A minibinder against a cupin domain from Propionibacteriales

The starting design is a 67-residue helical minibinder that lays its third helix across the strands of its target, a cupin domain-containing protein from Propionibacteriales. All structures and outcomes described here are computed, and none has been measured.

Target sequence: MSPAATRVLDTAAPVPTAPLDPGTVLAGAPAAGSRALAAVSGVEVGVWEMTPGTATDVEVDEVFVVLSGAASVTFDDGEQVELGPGSVVRLRAGEHTTWVVHETIRKIYVA

Starting binder: NKSEKELAEELLEELKRKLKKVESFDELEKVKEAFEEESPKLINAYKVRAIARKFIRAAEERLRRMQ

Backbone model:
């Protein structure tokens, strides 16, 4: 680590992943992981990855920006959104989602 | 034997139990530090940390009213 503090956060380094809990997996063998980068006013900024597959999740209050990959997400109300680089999404705590990942998704999250 | 999901749930339950017993900001900091030492060991823990922060903020507010 350089003696000088860095202001530019590393969003390109690989994120270690582990297989998702089998109880949440509907298809494939998706793995996911996250790495925290910074905290701002009590909110965490980090990077998350999920590899191809289909899984469910329960969400927290969050905004994310997709850096790379391709996926679709279906919400409780049946709305389905397509995600790709540049997508910005607001999630609310308690929402149930189904993620279908076609190409490994890498996103910056603020949560 | 335990999944990462089960371990995460246990961490959150332990945090909640400890936070109920906290009577000072010094104790709160120790509880926060213990959680912060364990949560990075999980591969996919950012949502767990977000939930924990809500619990911690509630405990902080309780302590502020006592002070």
């Amino acid at each position: 680590m350089s003696p000088a503090a860095t202001r530019v956060l590393d969003t390109a380094a690989p994120v270690p992943t582990a297989p998702l809990d089998p109880g949440t997996v509907l298809a494939g063998a998706p793995a996911a992981g996250s790495r925290a980068l910074a905290a701002v006013s009590g909110v965490e900024v980090g990077v998350w990855e999920m590899t191809p597959g289909t899984a469910t999740d329960v969400e927290v209050d969050e905004v994310f920006v997709v850096l790379s990959g391709a996926a679709s997400v279906t919400f409780d109300d049946g709305e389905q959104v397509e995600l790709g680089p540049g997508s910005v999404v607001r999630l609310r705590a308690g929402e149930h989602t189904t993620w279908v990942v076609h190409e490994t998704i890498r996103k910056i999250y603020v949560a | 034997n335990k999944s990462e999901k089960e371990l995460a749930e246990e961490l959150l339950e332990e945090l909640k139990r400890k936070l109920k017993k906290v009577e000072s900001f010094d104790e709160l900091e120790k509880v926060k530090e213990a959680f912060e030492e364990e949560s990075p060991k999980l591969i996919n823990a950012y949502k767990v940390r977000a939930i924990a922060r809500k619990f911690i903020r509630a405990a902080e507010e309780r302590l502020r009213r006592m002070q």

On that helix, Y46 rests against the target's S34, W48, Y109 and A111 and hydrogen-bonds to its E62 and K107. The binder's K47, R49, R53 and K54 pair with acidic target residues, while its A50 and I51 cover the target's V60. Binder loop residues I43 and N44 lie near the target's A18 and A32 to S34, and the binder's N-terminus reaches the target's D21. Each candidate carries several binder swaps and is compared with the baseline, the best design so far.

The first candidate, I43V/N44Q/A45G, is predicted to bind more tightly and becomes the baseline. In the loop, valine keeps isoleucine's contacts with the target's T17, A18 and S34. Glutamine gives up asparagine's hydrogen bond to the target's W48 but reaches the backbone of its A18, P19 and A32. The longer reach may outweigh the loss of the bonds from binder A45 to target S34 and binder S3 to target D21, though no swap is tested alone.

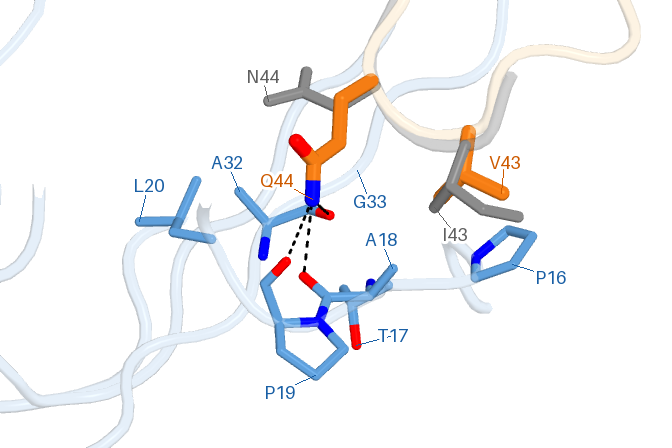
I43V and N44Q near the target's A18, P19 and A32, with old side chains gray, new ones orange and target residues blue. Each close-up shows one of several predicted models, with close polar atoms joined by dashes; the text goes by what most predictions agree on, which may be fewer bonds.

K5E/Y46F/R53N is disfavored by the calculation. Phenylalanine retains most of the ring packing but has no hydroxyl for the target's E62 and K107. Asparagine loses arginine's bonds to the target's E44 and the backbone of its G42 and A111. In the first helix, glutamate puts a negative charge beside the target's D21, where lysine forms a salt bridge. Any of these could contribute.

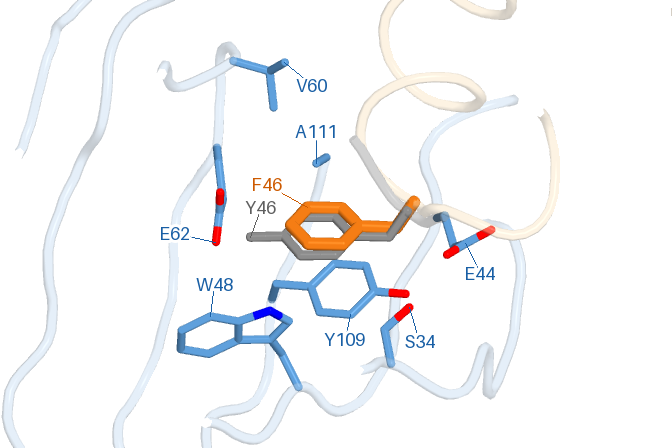
Y46F among the target's W48, E62, Y109 and A111.

With K5H/V43N/G45T, predicted binding is weaker. Histidine still touches the target's D21, but without the salt bridge. Asparagine loses valine's packing on the target's T17 and A18 and its backbone bond to S34, while threonine adds little. Binder Q44 also releases the target's A18 and A32, suggesting a less well seated loop.

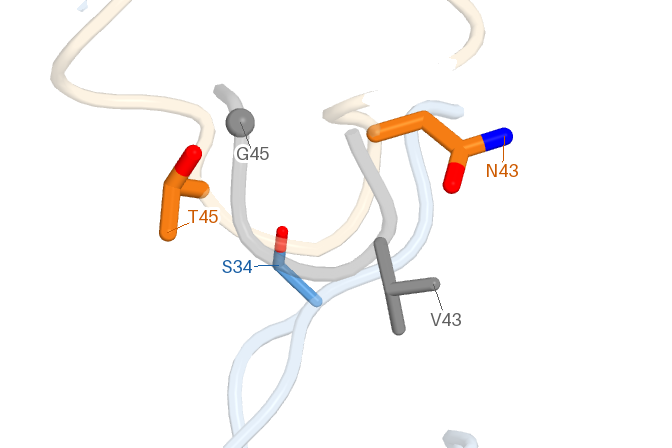
V43N and G45T by the target's S34, with the old binder laid onto the new pose.

Y46I/K47L/R49H is strongly disfavored, and the calculation finds no reliable placement for the binder. These swaps in the third helix remove the tyrosine ring and the salt bridges to the target's D57, E59 and E44. Aliphatic side chains and a mostly neutral histidine are plausibly poor substitutes on so acidic a surface.

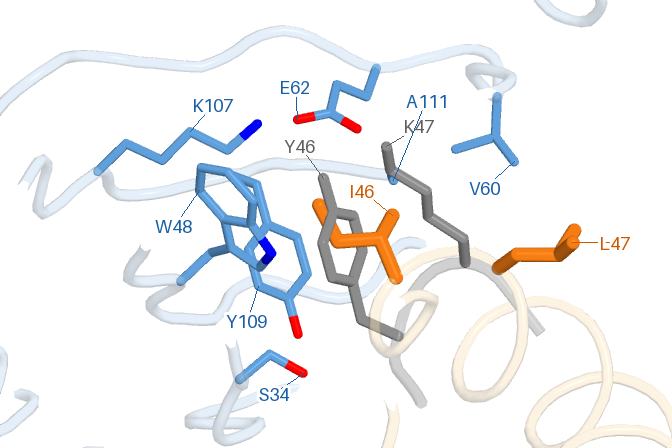
Y46I and K47L with the target's W48, V60, E62 and Y109.

K5R/K20E/K54Y is predicted to bind more weakly. Arginine preserves the salt bridge to the target's D21, and binder position 20 has no lasting contact before or after. The clearest loss is at binder position 54, where tyrosine cannot replace lysine's charge pairing with the target's D61.

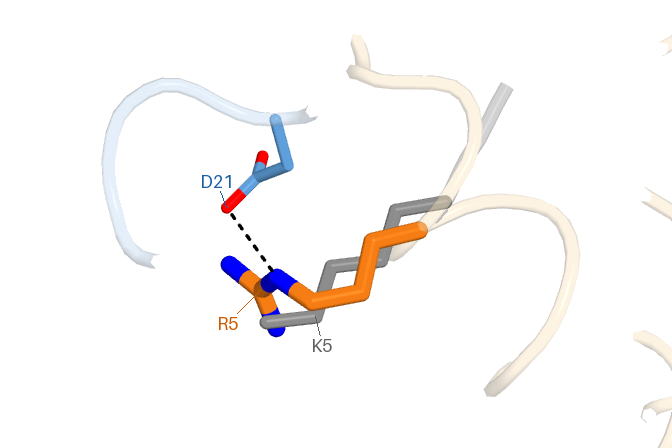
K5R beside the target's D21.

The calculation strongly disfavors Y46M/R49M/A50M and cannot settle on a bound arrangement. Methionine offers neither tyrosine's ring and hydroxyl nor arginine's charge for the target's E44. At binder position 50 it may also crowd the space where alanine meets the target's V60 and A111.

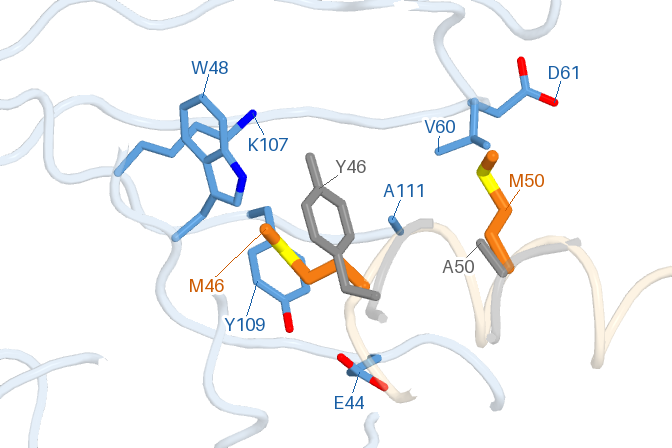
Y46M and A50M near the target's W48, V60 and A111, with the variant laid onto the earlier design's pose.

For K5R/R49E/K54S, predicted binding is much weaker. The salt bridges from binder positions 49 and 54 to the target's E44 and D61 vanish, and the new glutamate carries the same charge as E44. The binder also shifts: its R5 moves from the target's D21 to T24, and its K47 approaches the target's similarly charged K107.

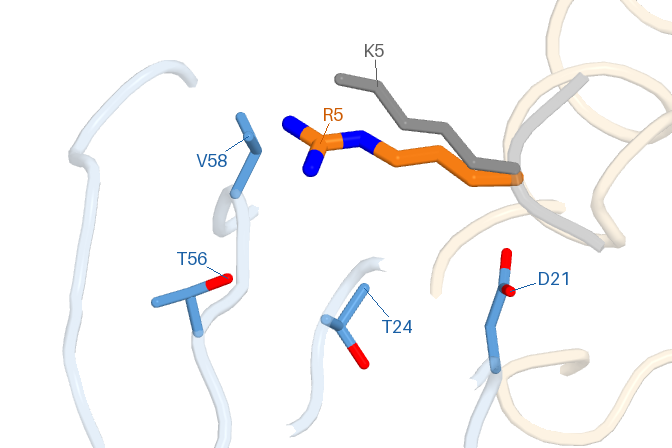
K5R with the target's D21 and T24, with the old binder laid onto the new pose.

V43T/R49H/R53Q is also predicted to bind far more weakly. Threonine keeps only the packing on the target's A18. Histidine makes no lasting contact and glutamine just grazes the target's G42, so the target's E44 loses both its arginine partners. Binder Q44 loses backbone bonds as well, so the disturbance extends beyond the swapped sites.

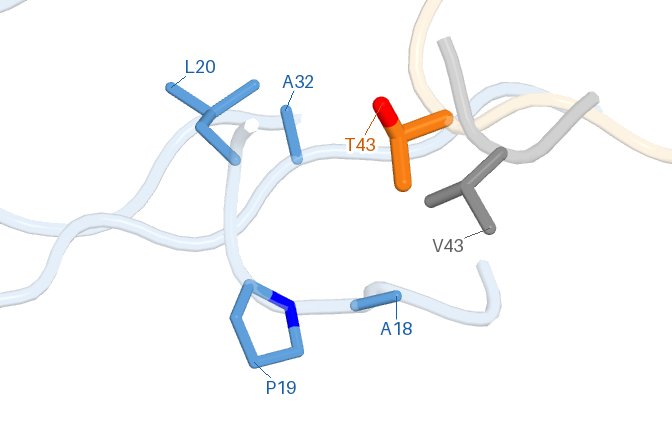
V43T near the target's A18 and A32, with the old binder laid onto the new pose.

S3T/E4Q/A58P is favored by the calculation and becomes the baseline. Binder T3 and Q4 now rest against the target's D21, which also hydrogen-bonds to the backbone of binder Q4 and K5. Removing glutamate's negative charge may ease this approach. Proline, in the third helix, has no lasting target contact, and its role is unclear. The loop readjusts too: binder V43 leaves the target's T17 and S34 for A32, and binder Q44 bonds to the target's W48.

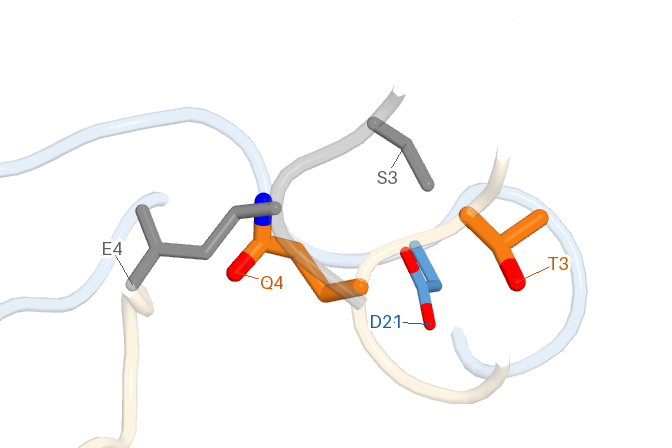
E4Q and S3T beside the target's D21.

K5R/L7K/K32R leaves predicted binding about the same, and the baseline stands. Arginine keeps lysine's bond to the target's D21, as expected for a contact made through the backbone. Binder positions 7 and 32, in the first and second helices, stay clear of the target.

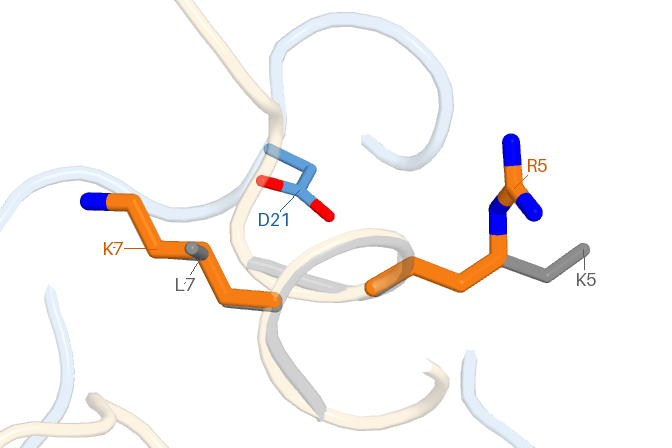
K5R and L7K, shown with the target's D21.

K5R/K30R/S39A is predicted to bind more weakly. The backbone bond from binder position 5 to the target's D21 again survives, and the two swaps in the second helix make no lasting contact before or after. The contacts do not explain this result.

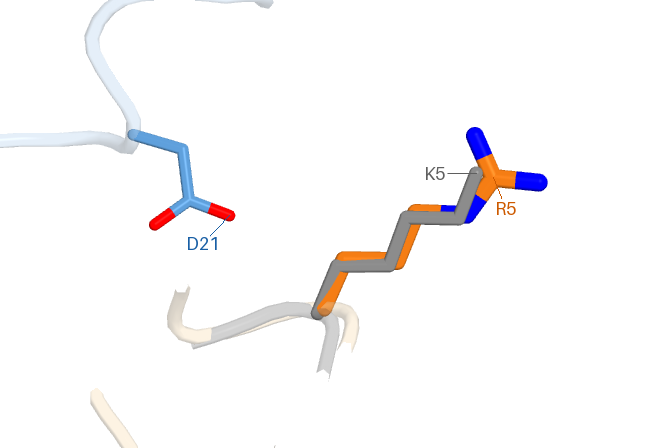
K5R next to the target's D21.

R49Y/I51T/R57Q is heavily disfavored. Tyrosine only brushes the target's E44, where arginine forms a salt bridge, and the smaller, more polar threonine largely loses isoleucine's packing on the target's V60. Binder R57 has only a marginal contact with the target's G42 to lose, so the other two swaps are likelier causes.

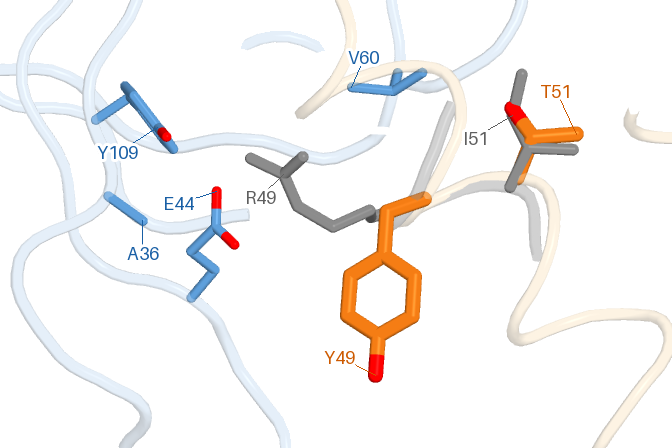
R49Y and I51T with the target's E44 and V60.

T3S/G45A/P58A, which restores three starting residues, is predicted to bind much more weakly. Serine, lacking threonine's methyl group, scarcely reaches the target's D21, and binder K5 loses its backbone bond there. Binder A45 grazes the target's S34, and binder A58 makes no lasting contact. The changes look small for so large an effect; altered backbone geometry is one possible reason.

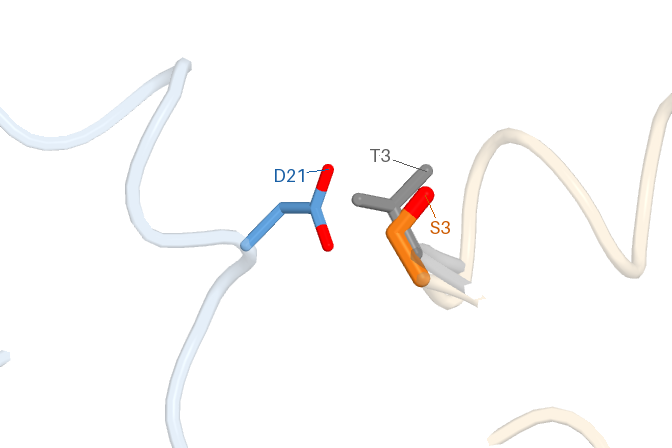
T3S beside the target's D21.

Y46V/R49H/K54Y is strongly disfavored and yields no dependable model of the complex. Valine is presumably too short to span the target's W48, Y109 and A111, and it has no hydroxyl for E62 and K107. The other swaps remove the residues that pair with the target's E44 and D61.

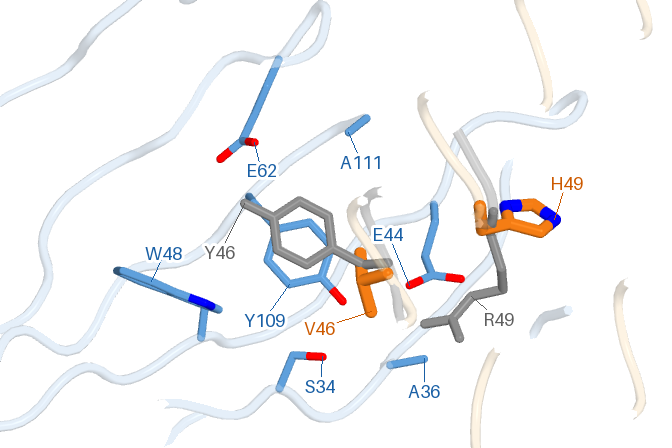
Y46V and R49H with the target's E44, W48, E62 and Y109.

Predicted binding falls sharply with V43A/K47N/K54L. Alanine actually adds packing on the target's A18 and a backbone bond to its G33. Asparagine still touches the target's V60 but loses lysine's salt bridges to D57 and E59, and leucine loses the one to D61. The gains in the loop apparently cannot offset the missing charges.

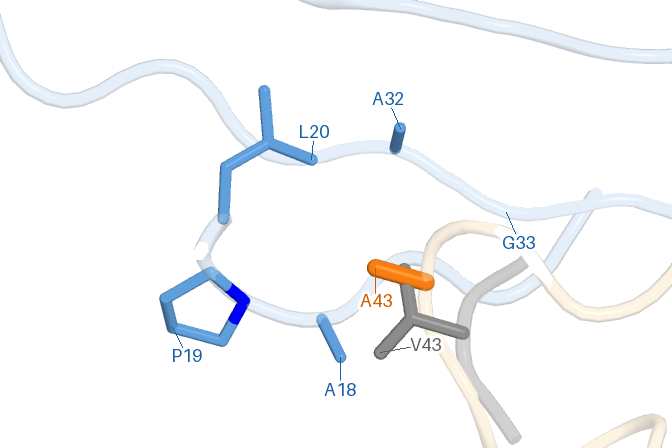
V43A near the target's A18, A32 and G33.

V43K/Q44V/Y46K is predicted to bind far more weakly. Both loop positions lose contact, including glutamine's hydrogen bonds to the target's W48 and D57. Binder K46 forms a salt bridge with the target's E62 but sits close to its positive K107, whereas tyrosine's neutral hydroxyl can bond to both. The binder's N-terminus also comes away from the target's D21.

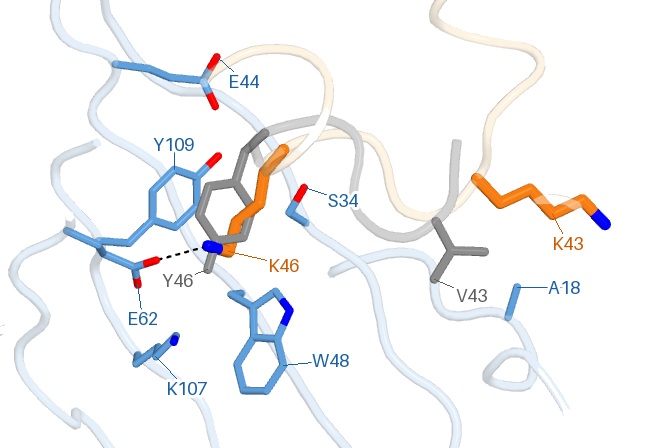
Y46K and V43K with the target's A18, W48, E62 and K107.

The calculation heavily disfavors R49Q/R53K/R57Y. Lysine maintains arginine's hydrogen bonds to the backbone of the target's G42 and A111, and binder position 57 remains at the fringe. The evident change is at binder position 49, where neutral glutamine hardly meets the target's E44, which points to the lost salt bridge as the probable cause.

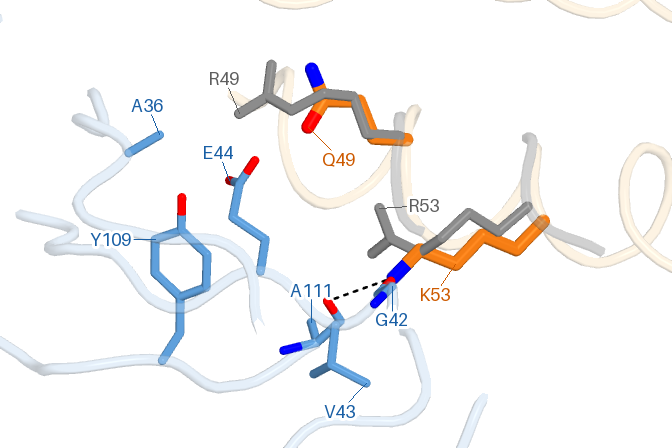
R53K and R49Q near the target's G42, E44 and A111.

T3H/Q4S/K5Y is predicted to bind more weakly. The backbone bonds to the target's D21 persist, and histidine touches both that residue and the target's P22. Serine loses glutamine's packing on D21 and tyrosine removes a nearby positive charge, either of which might account for the decline.

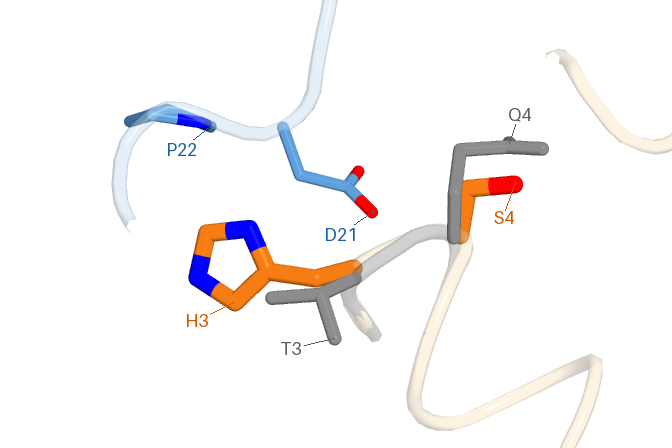
T3H and Q4S beside the target's D21 and P22.

Q4N/Q44R/R49Y is strongly disfavored, leaving the binder's position uncertain. The swaps shorten a side chain that lies against the target's D21, replace the glutamine bonded to its W48 and D57 with a bulkier, charged residue, and remove the arginine paired with its E44. Their separate effects cannot be told apart.

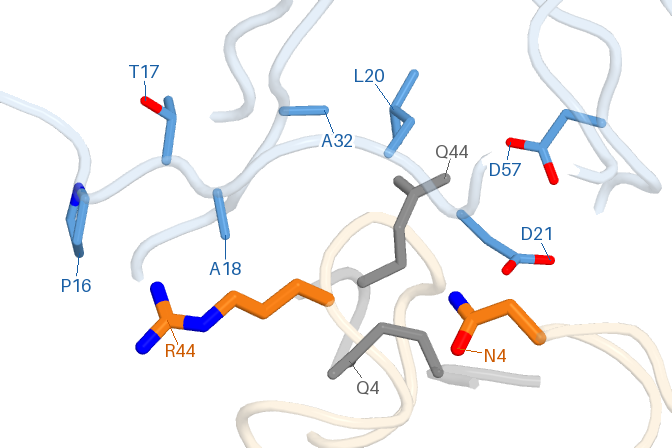
Q44R and Q4N with the target's A18, D21, A32 and D57.

The best design overall combines I43V/N44Q/A45G with S3T/E4Q/A58P. It is predicted to bind more tightly than the starting design, and its interface is modelled with confidence.

Final binder: NKTQKELAEELLEELKRKLKKVESFDELEKVKEAFEEESPKLVQGYKVRAIARKFIRPAEERLRRMQ

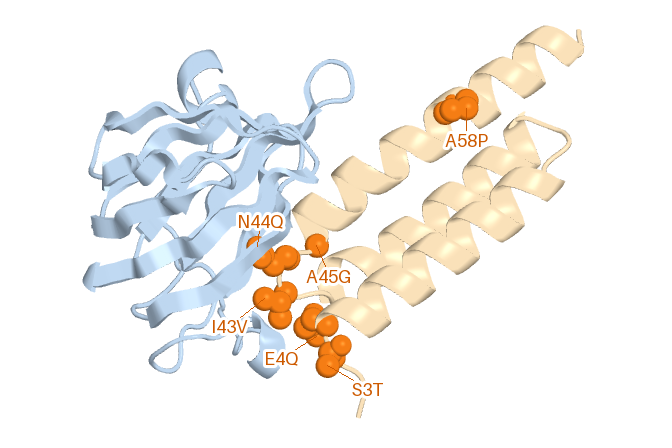
The whole final complex, with the target pale blue, the binder pale orange and side chains that differ from the start as orange spheres.

Against this target, the predictions favor a helix with a tyrosine at binder position 46, its ring against the target's W48, Y109 and A111 and its hydroxyl between E62 and K107. They favor positive side chains around it: binder K47 for the target's D57 and E59, R49 for E44, and K54 for D61, with R53 bonding to the backbone of the target's G42 and A111. Every candidate that replaces binder R49 is strongly disfavored, although each carries other swaps too. A small A50 and a hydrophobic I51 on the binder cover the target's V60.

At the edges, the predictions favor binder V43, Q44 and G45 together, with valine on the target's A32 and glutamine bonded to its W48 and D57. They also favor neutral T3 and Q4, which arrive along with P58 and let the start of the first helix present its backbone to the target's D21. The changes to avoid are stripping the ring or hydroxyl from binder position 46, neutralizing or reversing the helix's positive charges, and placing like charges beside the target's D21 or K107.